Biochemist: What is the starting design, and how does it sit?

Structural biologist: It is an antibody Fv against a bacterial SPOR domain-containing protein. All structures and effects on binding here are a model's predictions, not measurements.

Biochemist: The target sequence is MPDTSKIINGKKFMWDFVIYESKKEAQDLMQKFKDDGFEVELIEEENKYLLYTRRVVTEIVVEGEAPV

The starting Fv, numbered sequentially along each chain, is VH: EVKLVESGEGLVKPGGSLKLSCAASGFTFSSYFMSWVRQTPEKRLDWVAYISAGSHLMYYADTVKGRFTISRDNARNTLYLQMSSLKSEDTAMYYCTRGPLDDDDEFMDVWGTGTTVTVSS VL: DIVMTQSQKFMSTSVGDRVSVTCKASQNVYGYLAWYQQKSGQSPKVVIYSGRIRYSGVPDRFTGSGSGTDFTLTISNVQSEDLAEYFCHQNFSPLWTFGGGTKLEIK

Structure prediction before any mutation:
Amino acid sequence: MPDTSKIINGKKFMWDFVIYESKKEAQDLMQKFKDDGFEVELIEEENKYLLYTRRVVTEIVVEGEAPV
Amino acid sequence: EVKLVESGEGLVKPGGSLKLSCAASGFTFSSYFMSWVRQTPEKRLDWVAYISAGSHLMYYADTVKGRFTISRDNARNTLYLQMSSLKSEDTAMYYCTRGPLDDDDEFMDVWGTGTTVTVSS
Amino acid sequence: DIVMTQSQKFMSTSVGDRVSVTCKASQNVYGYLAWYQQKSGQSPKVVIYSGRIRYSGVPDRFTGSGSGTDFTLTISNVQSEDLAEYFCHQNFSPLWTFGGGTKLEIK
Repeated sequence: MPDTSKIINGKKFMWDFVIYESKKEAQDLMQKFKDDGFEVELIEEENKYLLYTRRVVTEIVVEGEAPV
Repeated sequence: EVKLVESGEGLVKPGGSLKLSCAASGFTFSSYFMSWVRQTPEKRLDWVAYISAGSHLMYYADTVKGRFTISRDNARNTLYLQMSSLKSEDTAMYYCTRGPLDDDDEFMDVWGTGTTVTVSS
Repeated sequence: DIVMTQSQKFMSTSVGDRVSVTCKASQNVYGYLAWYQQKSGQSPKVVIYSGRIRYSGVPDRFTGSGSGTDFTLTISNVQSEDLAEYFCHQNFSPLWTFGGGTKLEIK
């Protein structure tokens, strides 16, 4: 069973719980995640493909009033 | 003021269904991941389910997979838990919880007051 | 699944004392660990996250330490309002797990 989380480049990435048999399918889903604001790493293991995702918030949090 | 208020409490028989809601206010709901955590009568905390801000990722504890569905309506600032095939082991106080803005550290910084689910013959 | 173990279910102390609550993970969770305080009749509240960072408004007598598998919540100069149950929580895995809790009693 794949690791449910990995540290990649010093950051926590979480498995989406899907084992992809096709690289094309994995790449399509990877792009969809990226379009929705995720960092995504594609890992190939034994002719199978895994997606590890991390949501990135790009705004700076400032003390005081809550951000929109 | 940041608030989470759960509703949908009930007494149901085994095999029954129940839907919980959590009304959020005082923050930008659509920016936060949300979760359900339950506390058993023995006071043990069991995580139930987690949903990302855009609903692209949903995770479930093994004990509820296939029976529970977490969802959210960002336009209505509401988190849901649809429960089916309920078992006596599902008896607990159910809390709605908010995580921080990103997923580097997913602690729960806001907890609701809880709503009770009792599954009994 | 990552099992979180709090070996002490109950601890008793006095106002002004120093107490340490321990938590052990069955595998490396790095620093992805939070501590929650639950007072009787209330919802849990986070006190420490990332293993050692105090949540906003938490008194500095609460300290988190450790990394990897062994974590400690230390309360120095214990106050009567610290009477609560304390839970550790790993969030390294998306399959979150909690320790069994440690009830702190104040004499």

Structural biologist: Residues marked heavy or light are the antibody's; the rest are the target's. Heavy CDR-H2 lies against helical F33 and D36 and nearby F38. Acidic heavy CDR-H3 meets K12, R54 and R55, while light CDR-L3 covers T4, S5, M14 and F17.

Biochemist: What does heavy F33H+A53K do?

Structural biologist: Neither old residue, in CDR-H1 and CDR-H2 respectively, touches the target steadily. Computed binding goes up sharply, and this becomes the template, the base for further swaps. Heavy H33 meets F38 and R55, and heavy K53 rests against D36, though heavy E106 loses its salt bridge to K12. A polar ring near arginine and lysine near aspartate both seem suitable, but their contributions aren't separated.

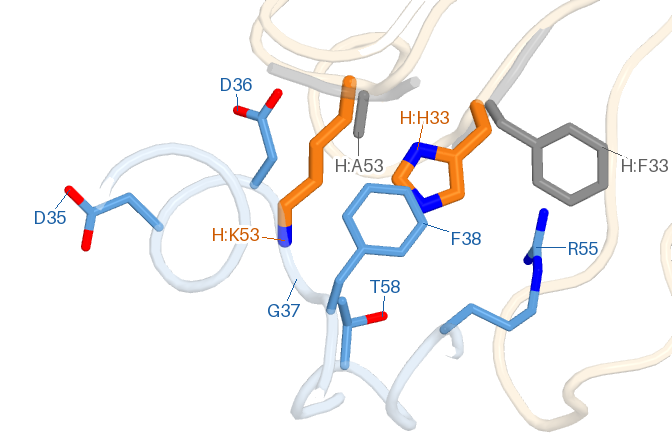
Heavy F33H+A53K near D36, F38 and R55, with old side chains gray, new ones orange and target residues blue. Here and below, any dashes link polar atoms that lie close in one sampled model; some don't hold up in repeat predictions, and the text doesn't count them.

Biochemist: And heavy L57V with light Y30F+F92V?

Structural biologist: Heavy L57 contacts D16, F33, F38 and T53; light Y30 touches I7, and light F92 lies against S5, I7 and K12. The variant is far less likely to bind, by the model, and has no reliable pose. The shorter valines may leave hydrophobic surfaces uncovered.

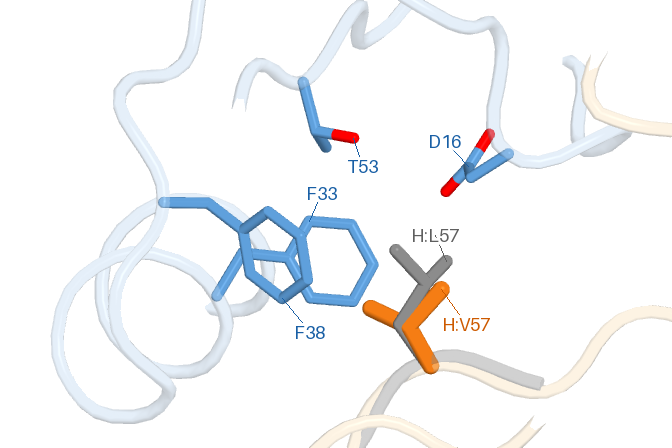
Heavy L57V overlaid on the template's pose, near D16, F33 and F38.

Biochemist: What about heavy Y59K+E106D with light P94T?

Structural biologist: Heavy Y59 covers M14 through F17, hydrogen-bonding to W15's backbone. Heavy E106 touches M14 and pairs with R55; light P94 meets M14 and F17. The combination is predicted to be severely damaging. Its placement is uncertain, but losing two rings from a largely hydrophobic patch could be responsible.

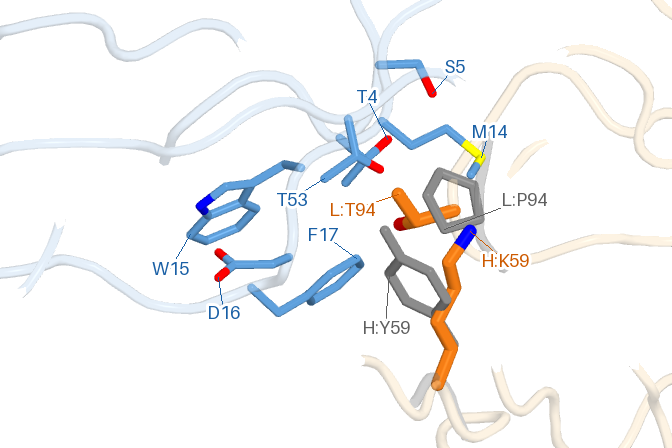
Heavy Y59K and light P94T overlaid on the template's pose, near M14, W15 and F17.

Biochemist: How does heavy K53G fare alone?

Structural biologist: It removes the lysine lying against D36. Computed binding goes down. Glycine makes no steady contact, the pose shifts, and heavy S52 and G54 lose their hydrogen bonds to D36. The lysine probably helps seat the loop on that acidic helix.

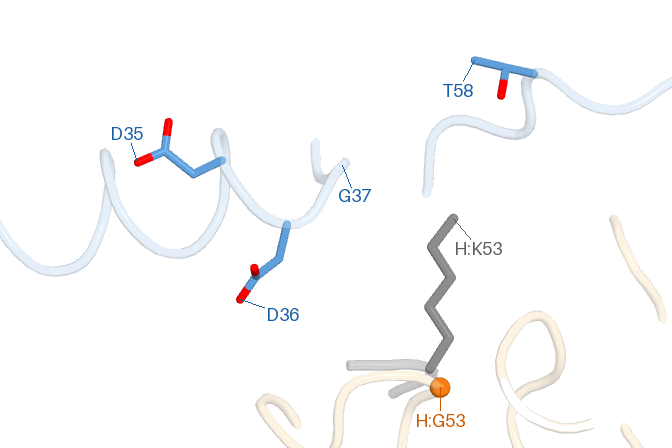
Heavy K53G near D35, D36 and G37.

Biochemist: And its neighbors, heavy S52T+G54L?

Structural biologist: Heavy S52 hydrogen-bonds to D36 and touches F38; heavy G54 binds D36 through its backbone in the model. The pair is predicted to be very damaging, leaving no dependable pose. Added bulk may crowd this close approach.

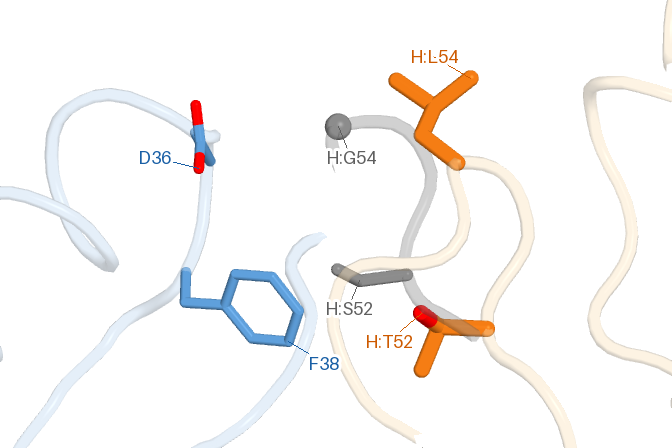
Heavy S52T+G54L beside D36 and F38.

Biochemist: What happens with light P94M?

Structural biologist: That proline in CDR-L3 nestles against M14 and F17. With this swap alone, computed binding falls steeply and the model cannot settle on a pose. Methionine is hydrophobic too, so proline's compact shape or backbone restraint probably matters.

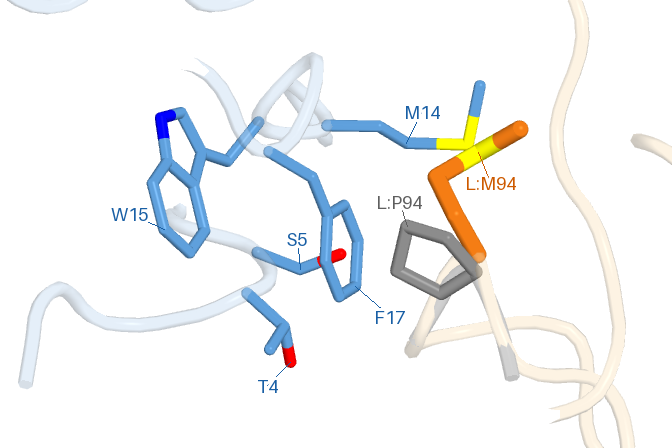
Light P94M overlaid on the template's pose, near M14 and F17.

Biochemist: How about heavy S31K+G99V with light Y32F?

Structural biologist: Heavy S31 has no steady contact, heavy G99 grazes R55, and light Y32 leans on K12. The trial is predicted to be advantageous and becomes the template. Those contacts hardly change, but heavy D103 gains a salt bridge to R54, and heavy D102 a backbone hydrogen bond to R55. CDR-H3 may sit better, though no single swap can be credited.

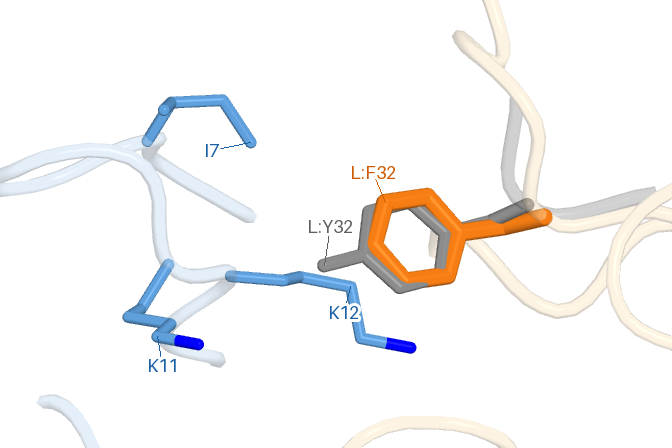
Light Y32F near I7, K11 and K12.

Biochemist: And heavy S52M with light S93G?

Structural biologist: Heavy S52 still contacts D36 and F38, while light S93 only brushes T4 and S5. By the model, binding becomes much less likely, with no trustworthy pose. Methionine lacks the hydroxyl that meets D36, although glycine could also loosen CDR-L3.

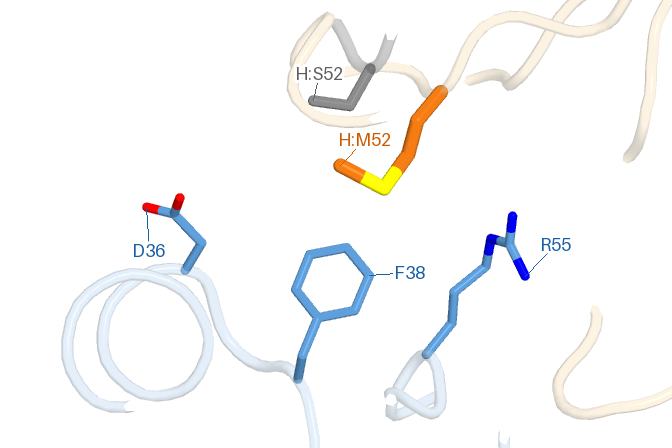
Heavy S52M near D36, F38 and R55.

Biochemist: What of heavy K53Y with light P94L?

Structural biologist: The lysine rests on D36, the proline on T4, M14 and F17. Computed binding drops heavily, and no clear pose emerges. Each position has already suffered from a lone swap, so either could contribute.

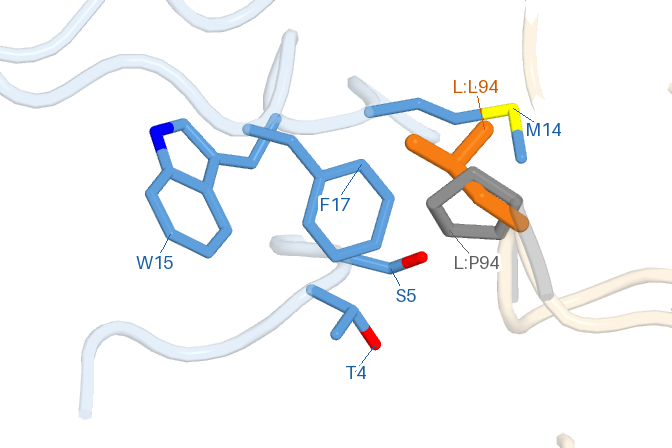
Light P94L near T4, M14 and F17.

Biochemist: What does light N91G do?

Structural biologist: Light N91 hydrogen-bonds to K12 through its backbone. The swap is predicted to be damaging. That bond survives, but heavy D102 and D103 lose hydrogen bonds to R55 and V57. Perhaps the asparagine supports neighboring CDR-H3.

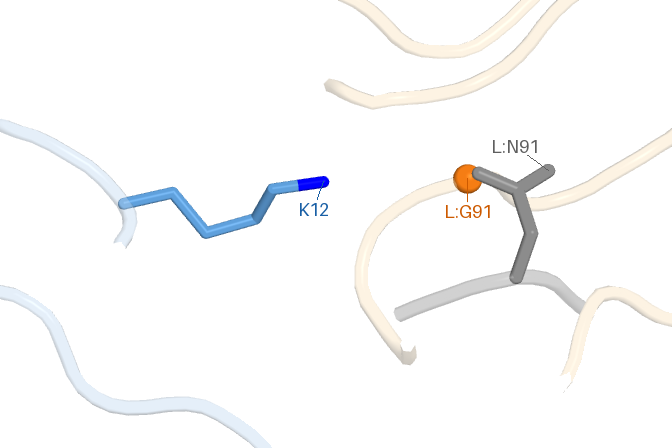
Light N91G beside K12.

Biochemist: And heavy P100E?

Structural biologist: This CDR-H3 proline makes a backbone hydrogen bond to R55. Computed binding goes up, giving a new template. The glutamate has no steady contact, but heavy Y50 and L101 now engage R55, and heavy D103 reaches K11, while heavy H33 and D102 let go of R55. A freer backbone or extra negative charge near this basic patch may help.

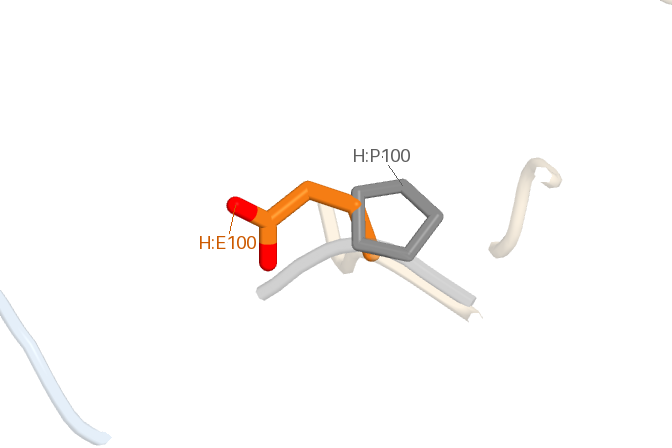
Heavy P100E, with no target residue close enough to be drawn.

Biochemist: How does heavy Y59V fare with light Y30S+L95I?

Structural biologist: Heavy Y59 spans W15 to F17, light Y30 touches I7, and light L95 touches F17. This variant is far less likely to bind, by the model. Valine and isoleucine both keep contact with F17, but the hydrogen bond to W15 disappears and serine doesn't hold I7. Losing the tyrosines' reach is a plausible cause.

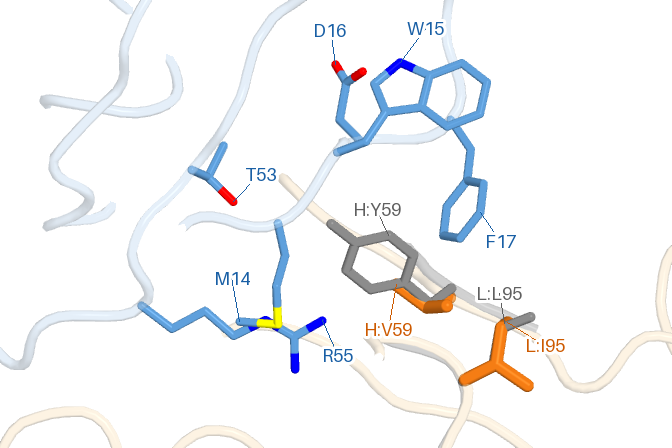
Heavy Y59V and light L95I near W15, D16 and F17.

Biochemist: What about heavy Y50E with light P94Y?

Structural biologist: Heavy Y50 hydrogen-bonds to R55, and light P94 sits against T4, M14 and F17. The predicted damage is large, and the pose is unresolved. Glutamate might suit arginine, but losing the proline could mask any benefit.

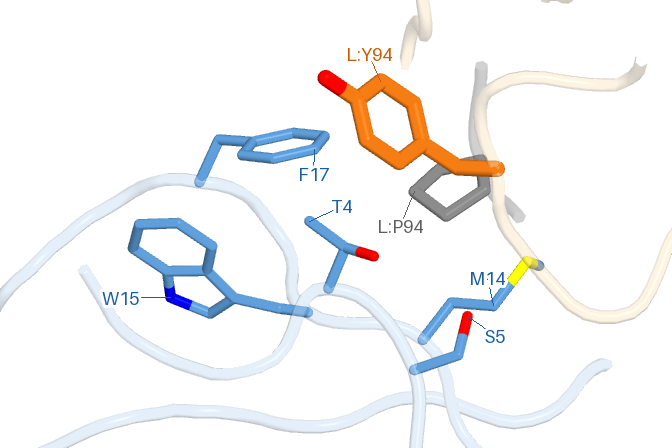
Light P94Y near T4, M14 and F17.

Biochemist: And heavy S52F+D104L with light N91A?

Structural biologist: Heavy S52 hydrogen-bonds to D36; heavy D104 and light N91 both do so to K12, with the aspartate also touching K11. Computed binding plunges, and no convincing pose remains. All three swaps put nonpolar side chains beside charged partners, which probably costs hydrogen bonds.

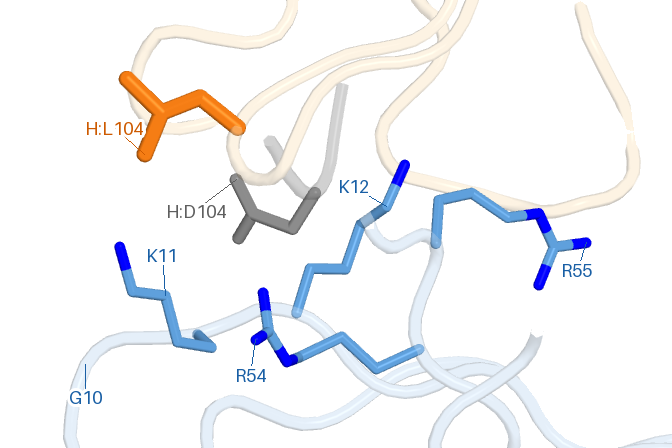
Heavy D104L overlaid on the template's pose, near K11, K12 and R54.

Biochemist: What happens with heavy D103N+D104N?

Structural biologist: Heavy D103 forms salt bridges with K11 and R54, and heavy D104 contacts K11 and K12. The pair is predicted to be tolerated, with about the same outcome, so the template stays. Heavy N103 merely skims V57, while heavy N104 hydrogen-bonds to the backbones of K12 and R55 and touches R54. That may offset the lost salt bridges.

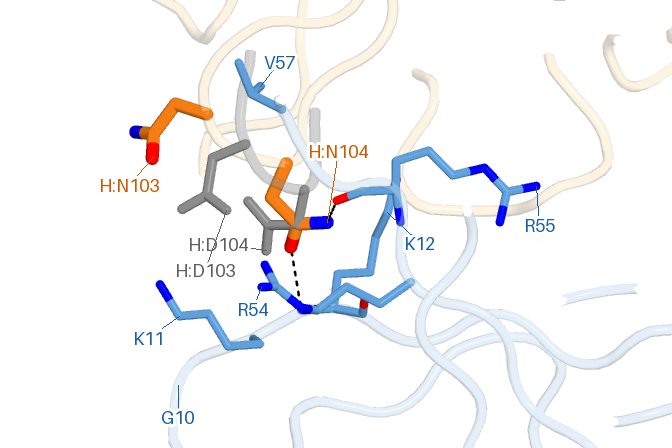
Heavy D103N+D104N near K11, K12, R54 and R55.

Biochemist: Which design comes out best?

Structural biologist: The one carrying heavy S31K+F33H+A53K+G99V+P100E and light Y32F. By the model, it is far more likely to bind than the start, and its interface is confidently predicted.

Its sequence is VH: EVKLVESGEGLVKPGGSLKLSCAASGFTFSKYHMSWVRQTPEKRLDWVAYISKGSHLMYYADTVKGRFTISRDNARNTLYLQMSSLKSEDTAMYYCTRVELDDDDEFMDVWGTGTTVTVSS VL: DIVMTQSQKFMSTSVGDRVSVTCKASQNVYGFLAWYQQKSGQSPKVVIYSGRIRYSGVPDRFTGSGSGTDFTLTISNVQSEDLAEYFCHQNFSPLWTFGGGTKLEIK

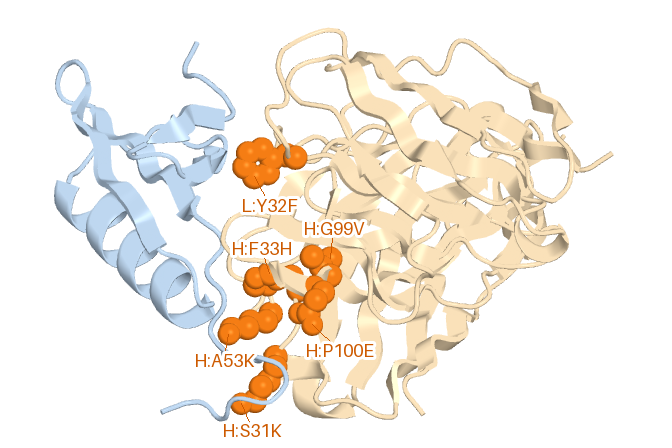
The final complex, with target pale blue, binder pale orange and side chains that differ from the start as orange spheres.

Biochemist: So what does this target want?

Structural biologist: Around D36, the predictions favor lysine at heavy 53, with small heavy S52 and G54 and polar heavy H56 supplying hydrogen bonds. Heavy H33 and L57 cover F38. The patch from M14 to F17 suits aromatic heavy Y59 and compact light P94, while the rings of light Y30 and F92 cover I7.

Near K11, K12, R54 and R55, they favor a polar heavy CDR-H3, with glutamate at heavy 100, alongside heavy Y50 and light N91. Charge at heavy 103 and 104 appears dispensable when both become asparagine.

Avoid replacing light P94, or putting glycine at heavy 53 or light 91; single swaps support those cautions. Enlarging heavy S52 or shrinking the hydrophobic contacts also looks unfavorable, though that evidence comes only from combined swaps.